# Shaping a Minibinder Against RimI

An isoleucine with its backbone open to pairing marks the site on bacterial RimI, the acetylase of ribosomal protein S18. It lies in a strand beside a helix rich in alanine and glutamine, and an 88-residue minibinder is modelled against both.

Target sequence: MTASQLTIRPAQPDDVAAIFGMIHELAVFEKLEHMMEGNEAMLRDSLFGAHPACEALVGEADGAVRTFALFFHNYSTFLCRKGLYLEDLYVKQDSRGKGYGKQMLAALAQLALQRDCGRFEWSVLDWNANAISFYQGVGAELLPDWRICRVTGDALAQLSRA

Starting binder: KKKRPEKFWRITYFTFKKGESFEPLEKHIDEVRKKYGLPEVEYEFDFDKPFHLEVYGDDKALVVTSMYDPEDDVVVYFAAEYSLEDED

A model of the two together, with the target as the first chain:
Amino acid sequence: MTASQLTIRPAQPDDVAAIFGMIHELAVFEKLEHMMEGNEAMLRDSLFGAHPACEALVGEADGAVRTFALFFHNYSTFLCRKGLYLEDLYVKQDSRGKGYGKQMLAALAQLALQRDCGRFEWSVLDWNANAISFYQGVGAELLPDWRICRVTGDALAQLSRA
Amino acid sequence: KKKRPEKFWRITYFTFKKGESFEPLEKHIDEVRKKYGLPEVEYEFDFDKPFHLEVYGDDKALVVTSMYDPEDDVVVYFAAEYSLEDED
């Protein structure tokens, strides 16, 4: 039986097409395609433009990118330290069951430690019992007392005029 | 006072079940060592023993660590490549 191998590295500009394709796959899987408003050029600018908004890691196996993680820094005022926030983690469906998701989380944890981050966090859909179980298995703690508040579109424009 | 710069790193994970050959990991270590001109080192892999190897050159390093996963009864090796910089 052959050992499993995954190489994780920072994304490069040439990875943008693969990452965007996987973002689309994730949206299809989660039945949220209707919410996609971004495109590949916007993603490229967000990762590699003059003022990057986020960063990504990619995982390669069998000569191809099989997984990505997109993340950015936030801040904890109680710790007075920055944090690492994981926006998306996706493993291609034909590459699942090989431990790649756990290895991506481990790589992000190592990066967080290297950068002297005080926490590593993300959100998970509350109906996704399998993902929740997976995250708790790697030591994540669910924080049920917090809720995401979000203002977008016309409401954001209206609020800006208050 | 060596540091691990955030801008250049790579981690390769190898997962083995008991009885599987460690040859892919041995080849990888040798390839990385030659790529960066790192010194030769002696090491031995054993499924039943924790492993840790650090190899430092002038501006690159290779660190290999193992972890046993009791849920799947496998040993995972992560082989991390880093750039080194002096920050005095």

All structures and outcomes here come from computational predictions of the interface, not from measurements. Each variant is built on the running best, initially the starting binder, and compared with it.

## The paired strands

Following Y13G and Y82H, predicted binding is reduced. The binder's Y13, in its first strand, pairs backbones with target L6 and rests against I8 and Q103, while its Y82 hydrogen-bonds to target Q114. The variant cannot be placed reliably, and neither swap can be blamed alone.

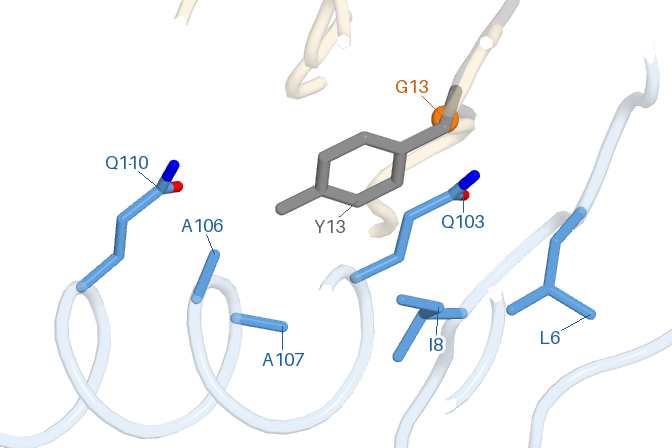
Y13G is shown near target L6, I8 and Q103, with the old side chain gray, the new one orange and target residues blue. Here and below, any dashes link polar atoms that lie close in one sampled model; the description keeps to bonds found in a majority of the models.

With W9Y and T12D, the modelled complex shows about the same binding. Y9 only grazes the target, whereas W9 lies against its P10, L57 and L111. D12 keeps a hydrogen bond to target T7 and adds one to Q5, so loss and gain may cancel. Neither swap is kept.

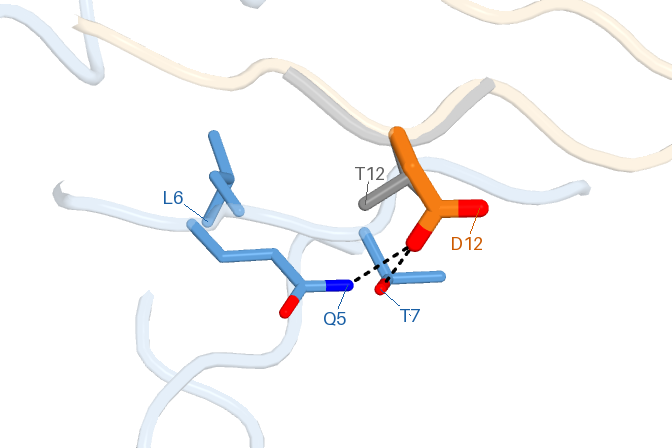
T12D is shown beside target Q5, L6 and T7.

In the Y13V and K17R variant, predicted binding is stronger, and both swaps are carried forward. Valine, which favors strands, preserves the backbone pairing and nestles against target L6 as well as I8 and Q103. R17 loses the lysine's contact with target M1. Valine looks the likelier contributor, although this pair cannot establish that.

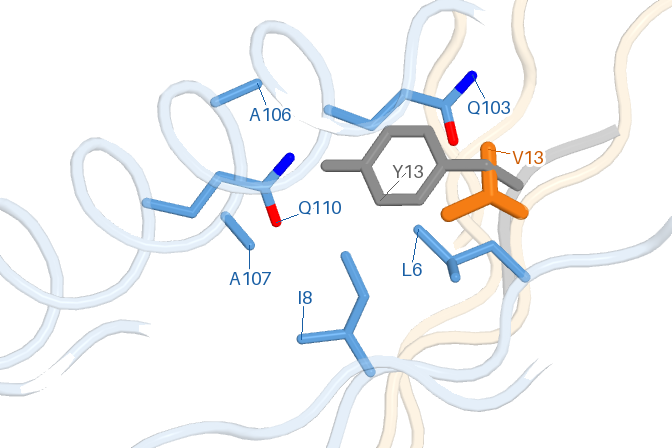
Y13V is shown among target L6, I8 and Q103.

For W9D, the prediction is improved binding, giving a new running best. Aspartate gives up the tryptophan's packing against target I8 and L57, but the binder's R4 and E6 gain hydrogen bonds to target Q114 and R115, respectively. Removing the bulky ring may let this end of the binder settle against the helix.

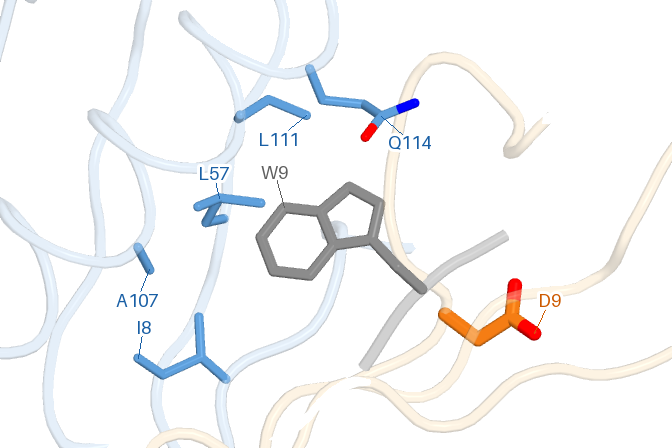
W9D is shown with target I8, L57 and L111.

## The helix face and its flank

Engineered into the running best, F78L tightens predicted binding and is retained. In the binder's fourth strand, phenylalanine touches target Q103, A106 and Q110, while leucine touches only A106. A smaller nonpolar side chain may fit better over this alanine, despite making fewer contacts.

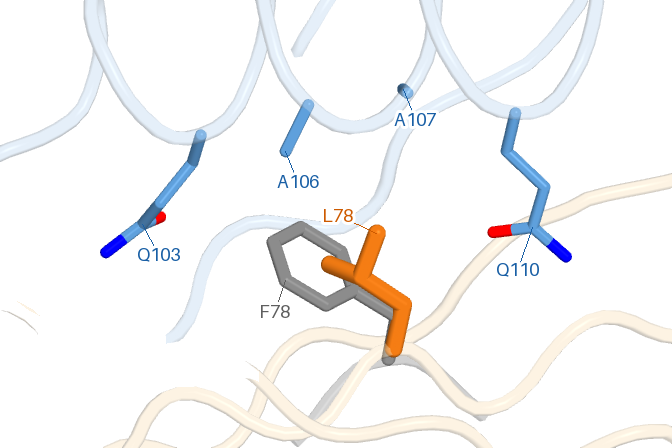
F78L is shown facing target Q103, A106 and Q110.

Following D9F, computed binding is essentially unaltered, so D9 stays. Both side chains merely brush target R9 and P10. The earlier gain at this position therefore probably owes more to removing tryptophan than to adding a charge.

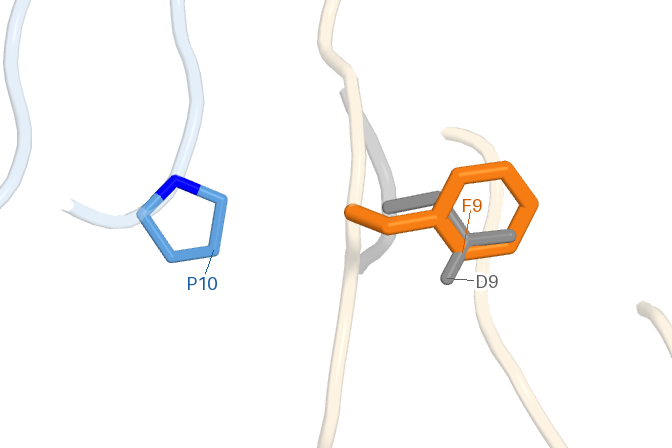
D9F is shown beside target P10.

With R4K, the complex shows little change in predicted binding, and R4 remains. Lysine in this binder loop still touches target Q114 but loses the arginine's hydrogen bonds to it. New contacts with target Q110 may compensate.

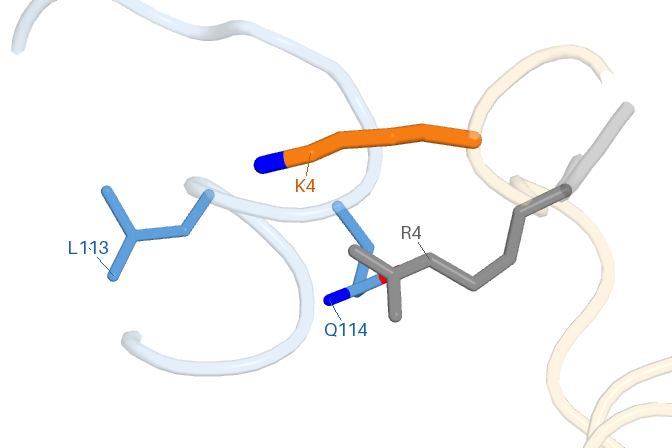
R4K is shown near target L113 and Q114, with the old binder laid onto the new pose.

In the L78Y variant, modelled binding is weaker than in the running best. Tyrosine reaches target Q103 as well as A106, while the binder's R4 loses contacts with target Q114. Like phenylalanine, it may be too bulky for the sheet to sit well on the helix.

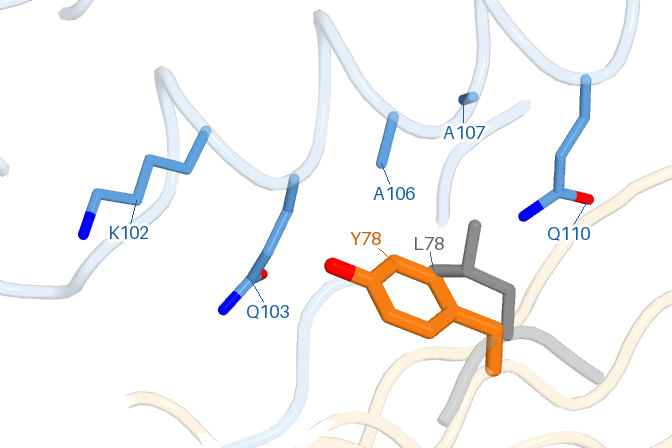
L78Y is shown against target Q103 and A106.

## Between strand and helix

For I11M, the prediction is weakened binding. Both binder residues pair backbones with target I8 and touch A107, and methionine even adds packing against I8. However, binder V13 loses a hydrogen bond to target Q5. Branched isoleucine may hold the strand in shape better than flexible methionine.

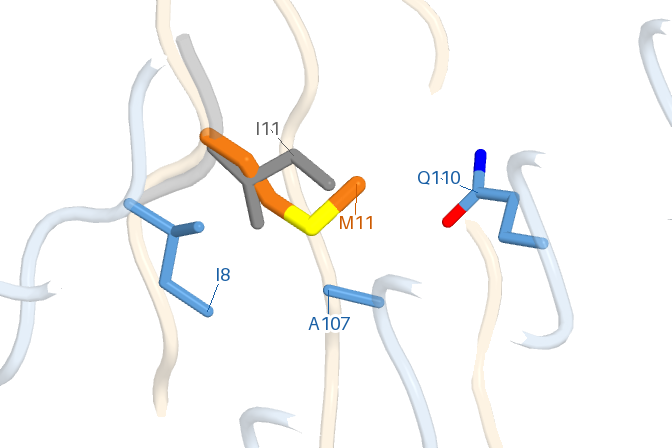
I11M is shown with target I8, A107 and Q110.

Introduced together, R4K and R10E roughly preserve predicted binding, and neither is adopted. K4 again forfeits the hydrogen bonds to target Q114, while E10 settles against target T7. Contacts gained at target Q110 may once more balance the loss.

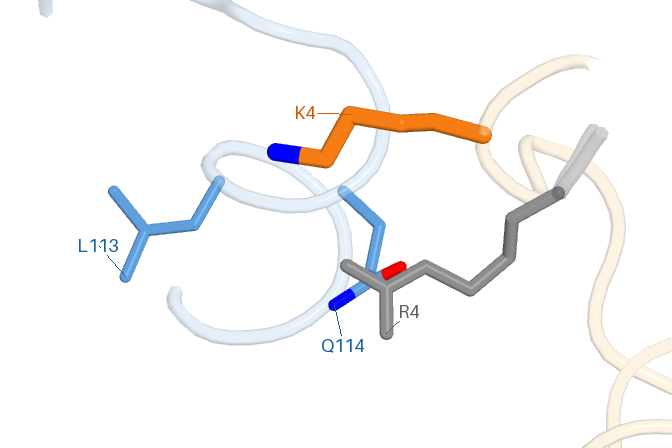
R4K is shown beside target L113 and Q114, with the old binder superimposed on the new pose.

Following I11H, predicted binding is sharply reduced. No dependable pose emerges, so the new contacts are unknown. A polar ring plausibly suits the nonpolar space by target I8 and A107 much less well than isoleucine does.

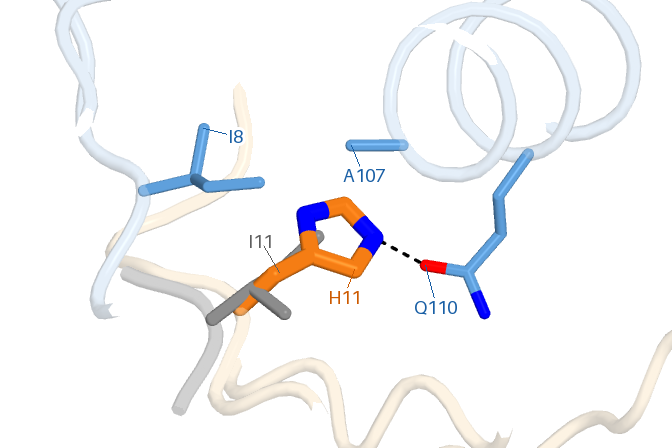
I11H is shown near target I8, A107 and Q110.

With F8E and V76H, the modelled complex shows severely impaired binding. The binder's F8 covers a hydrophobic patch that includes target P10, L57 and L111. Glutamate forms a salt bridge with target R115, but puts a charge on that patch and near the like-charged E55. This is probably costly, though H76, now pressing against target Q103, may share the blame.

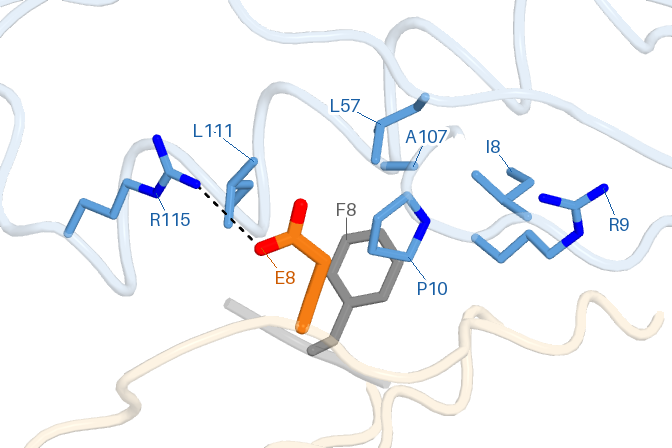
F8E is shown among target P10, L57, L111 and R115.

## Along the target's amino terminus

In the T15W variant, predicted binding is far weaker. Threonine scarcely reaches target Q103, whereas tryptophan hydrogen-bonds to target S4 and spreads over Q5, L6, Y100 and Q103. Meanwhile, the binder's R4 and E6 lose bonds to target Q114 and K82, respectively. Bulk at one end of the strand may dislodge the other.

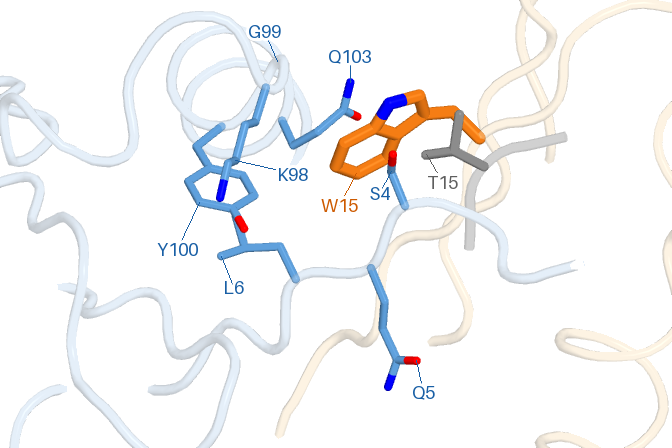
T15W is shown with target S4, Q5, L6, Y100 and Q103.

For F14N, the prediction is poorer binding. Asparagine replaces the ring's packing against target Q5 with a hydrogen bond, and binder V13 loses its own bond to Q5. Where water competes, a new polar contact may be worth little.

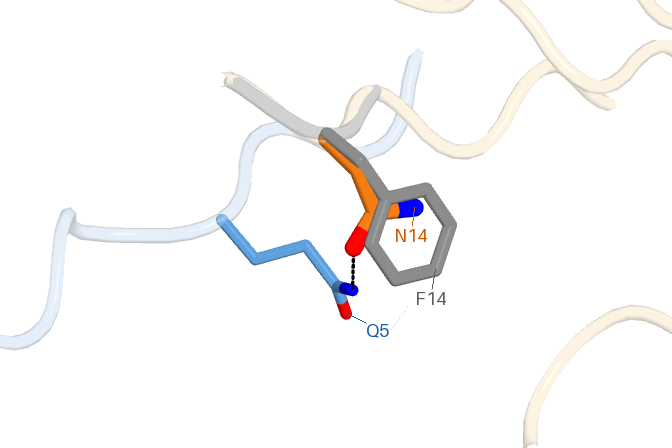
F14N is shown beside target Q5.

Placed in the running best, F14I loosens modelled binding. Isoleucine still lies against target Q5, yet the same V13 hydrogen bond disappears. Together, the two swaps suggest that the flat ring matters beyond simple hydrophobicity.

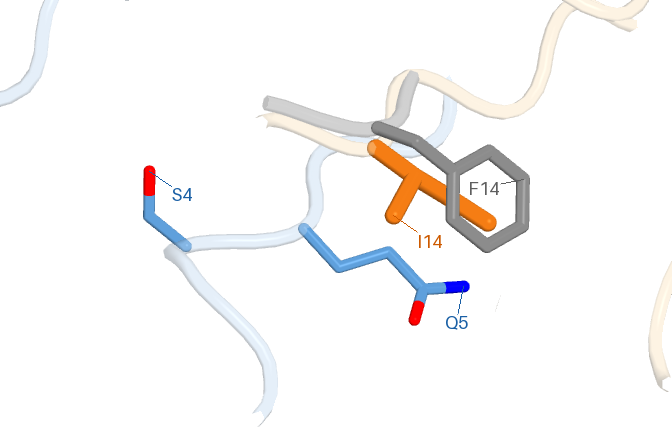
F14I is shown next to target S4 and Q5.

Following V13Y, computed binding is greatly reduced. Tyrosine keeps the strand pairing and hydrogen-bonds to the backbone of target Q103 and A107, but loses packing against L6 and the bond to Q5. Binder contacts with target Q114 are also lost. This reversal isolates position 13 and supports a preference for compact valine.

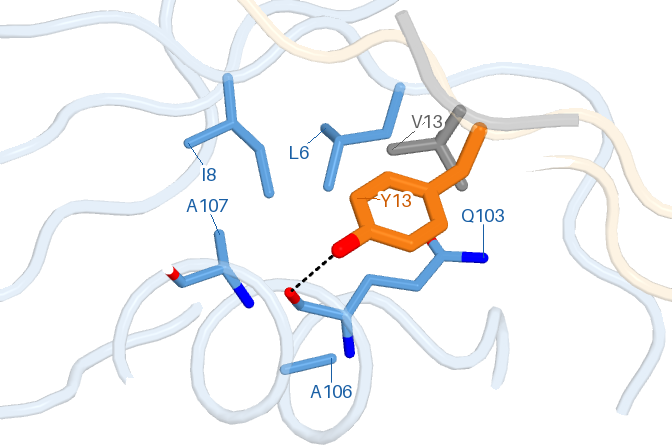
V13Y is shown among target L6, I8, Q103 and A107.

## Around the end of the helix

With R4H and L78S, the complex shows greatly impaired predicted binding. Neither new residue holds a lasting contact, so the arginine's bonds to target Q114 and the leucine's packing against target A106 vanish together. Serine may be too small and polar here, but its share of the loss is unresolved.

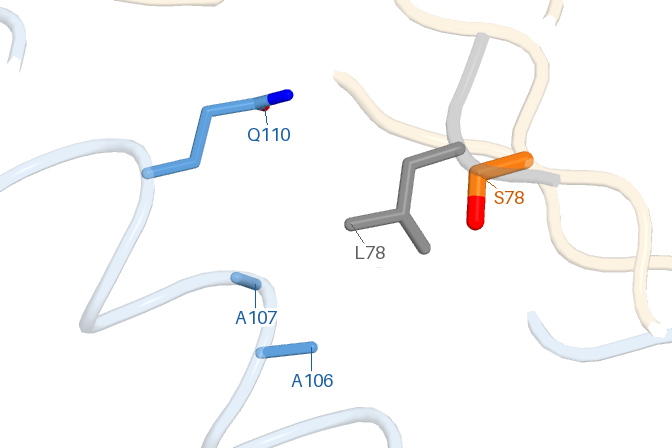
L78S is shown opposite target A106, A107 and Q110.

In the P5D and F8L variant, predicted binding is stronger, and both swaps are kept. D5 loses the proline's backbone hydrogen bond to target Q114, and L8 only skims target P10, L57 and L111. These local losses do not explain the gain. The binder's third strand, however, brings V63, T65 and M67 against target Q114, Q110 and A106, respectively, suggesting that the sheet seats better on the helix. Neither swap can be credited alone.

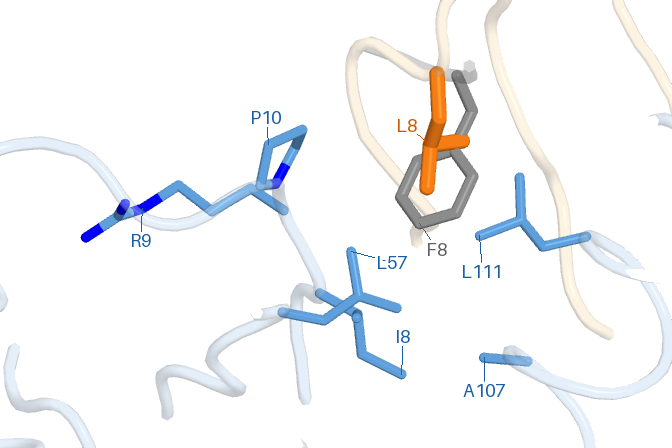
F8L is shown with target P10, L57 and L111.

## What RimI wants from a binder

This last variant is the overall best. It carries P5D, F8L, W9D, Y13V, K17R and F78L, has a confidently modelled interface, and is predicted to bind far better than the start.

Final binder: KKKRDEKLDRITVFTFRKGESFEPLEKHIDEVRKKYGLPEVEYEFDFDKPFHLEVYGDDKALVVTSMYDPEDDVVVYLAAEYSLEDED

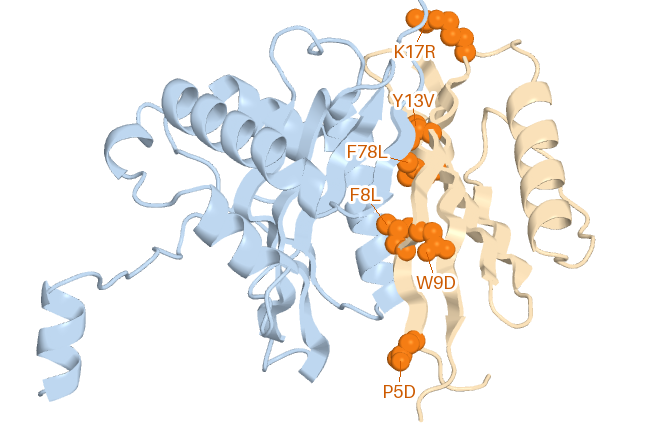
The final complex is shown with the target pale blue, the binder pale orange and side chains that differ from the start as orange spheres.

The predictions favor a binder strand that pairs with target L6 and I8, with compact, branched side chains at binder positions 11 and 13 and a phenylalanine at 14. Across the target helix, they favor a medium-sized aliphatic residue at binder position 78, joining M67 over target A106. The binder's V63, T65 and Y82 cover target Q110 and Q114, while its acidic D69 and E71 form salt bridges with target K102.

The predictions disfavor tryptophan at binder positions 9 and 15, tyrosine at 13, aromatic rings at 78, and methionine or histidine at 11. Less certainly, they favor keeping position 8 nonpolar. On this surface, side chains that let the whole sheet settle are expected to serve better than large ones that add local contacts.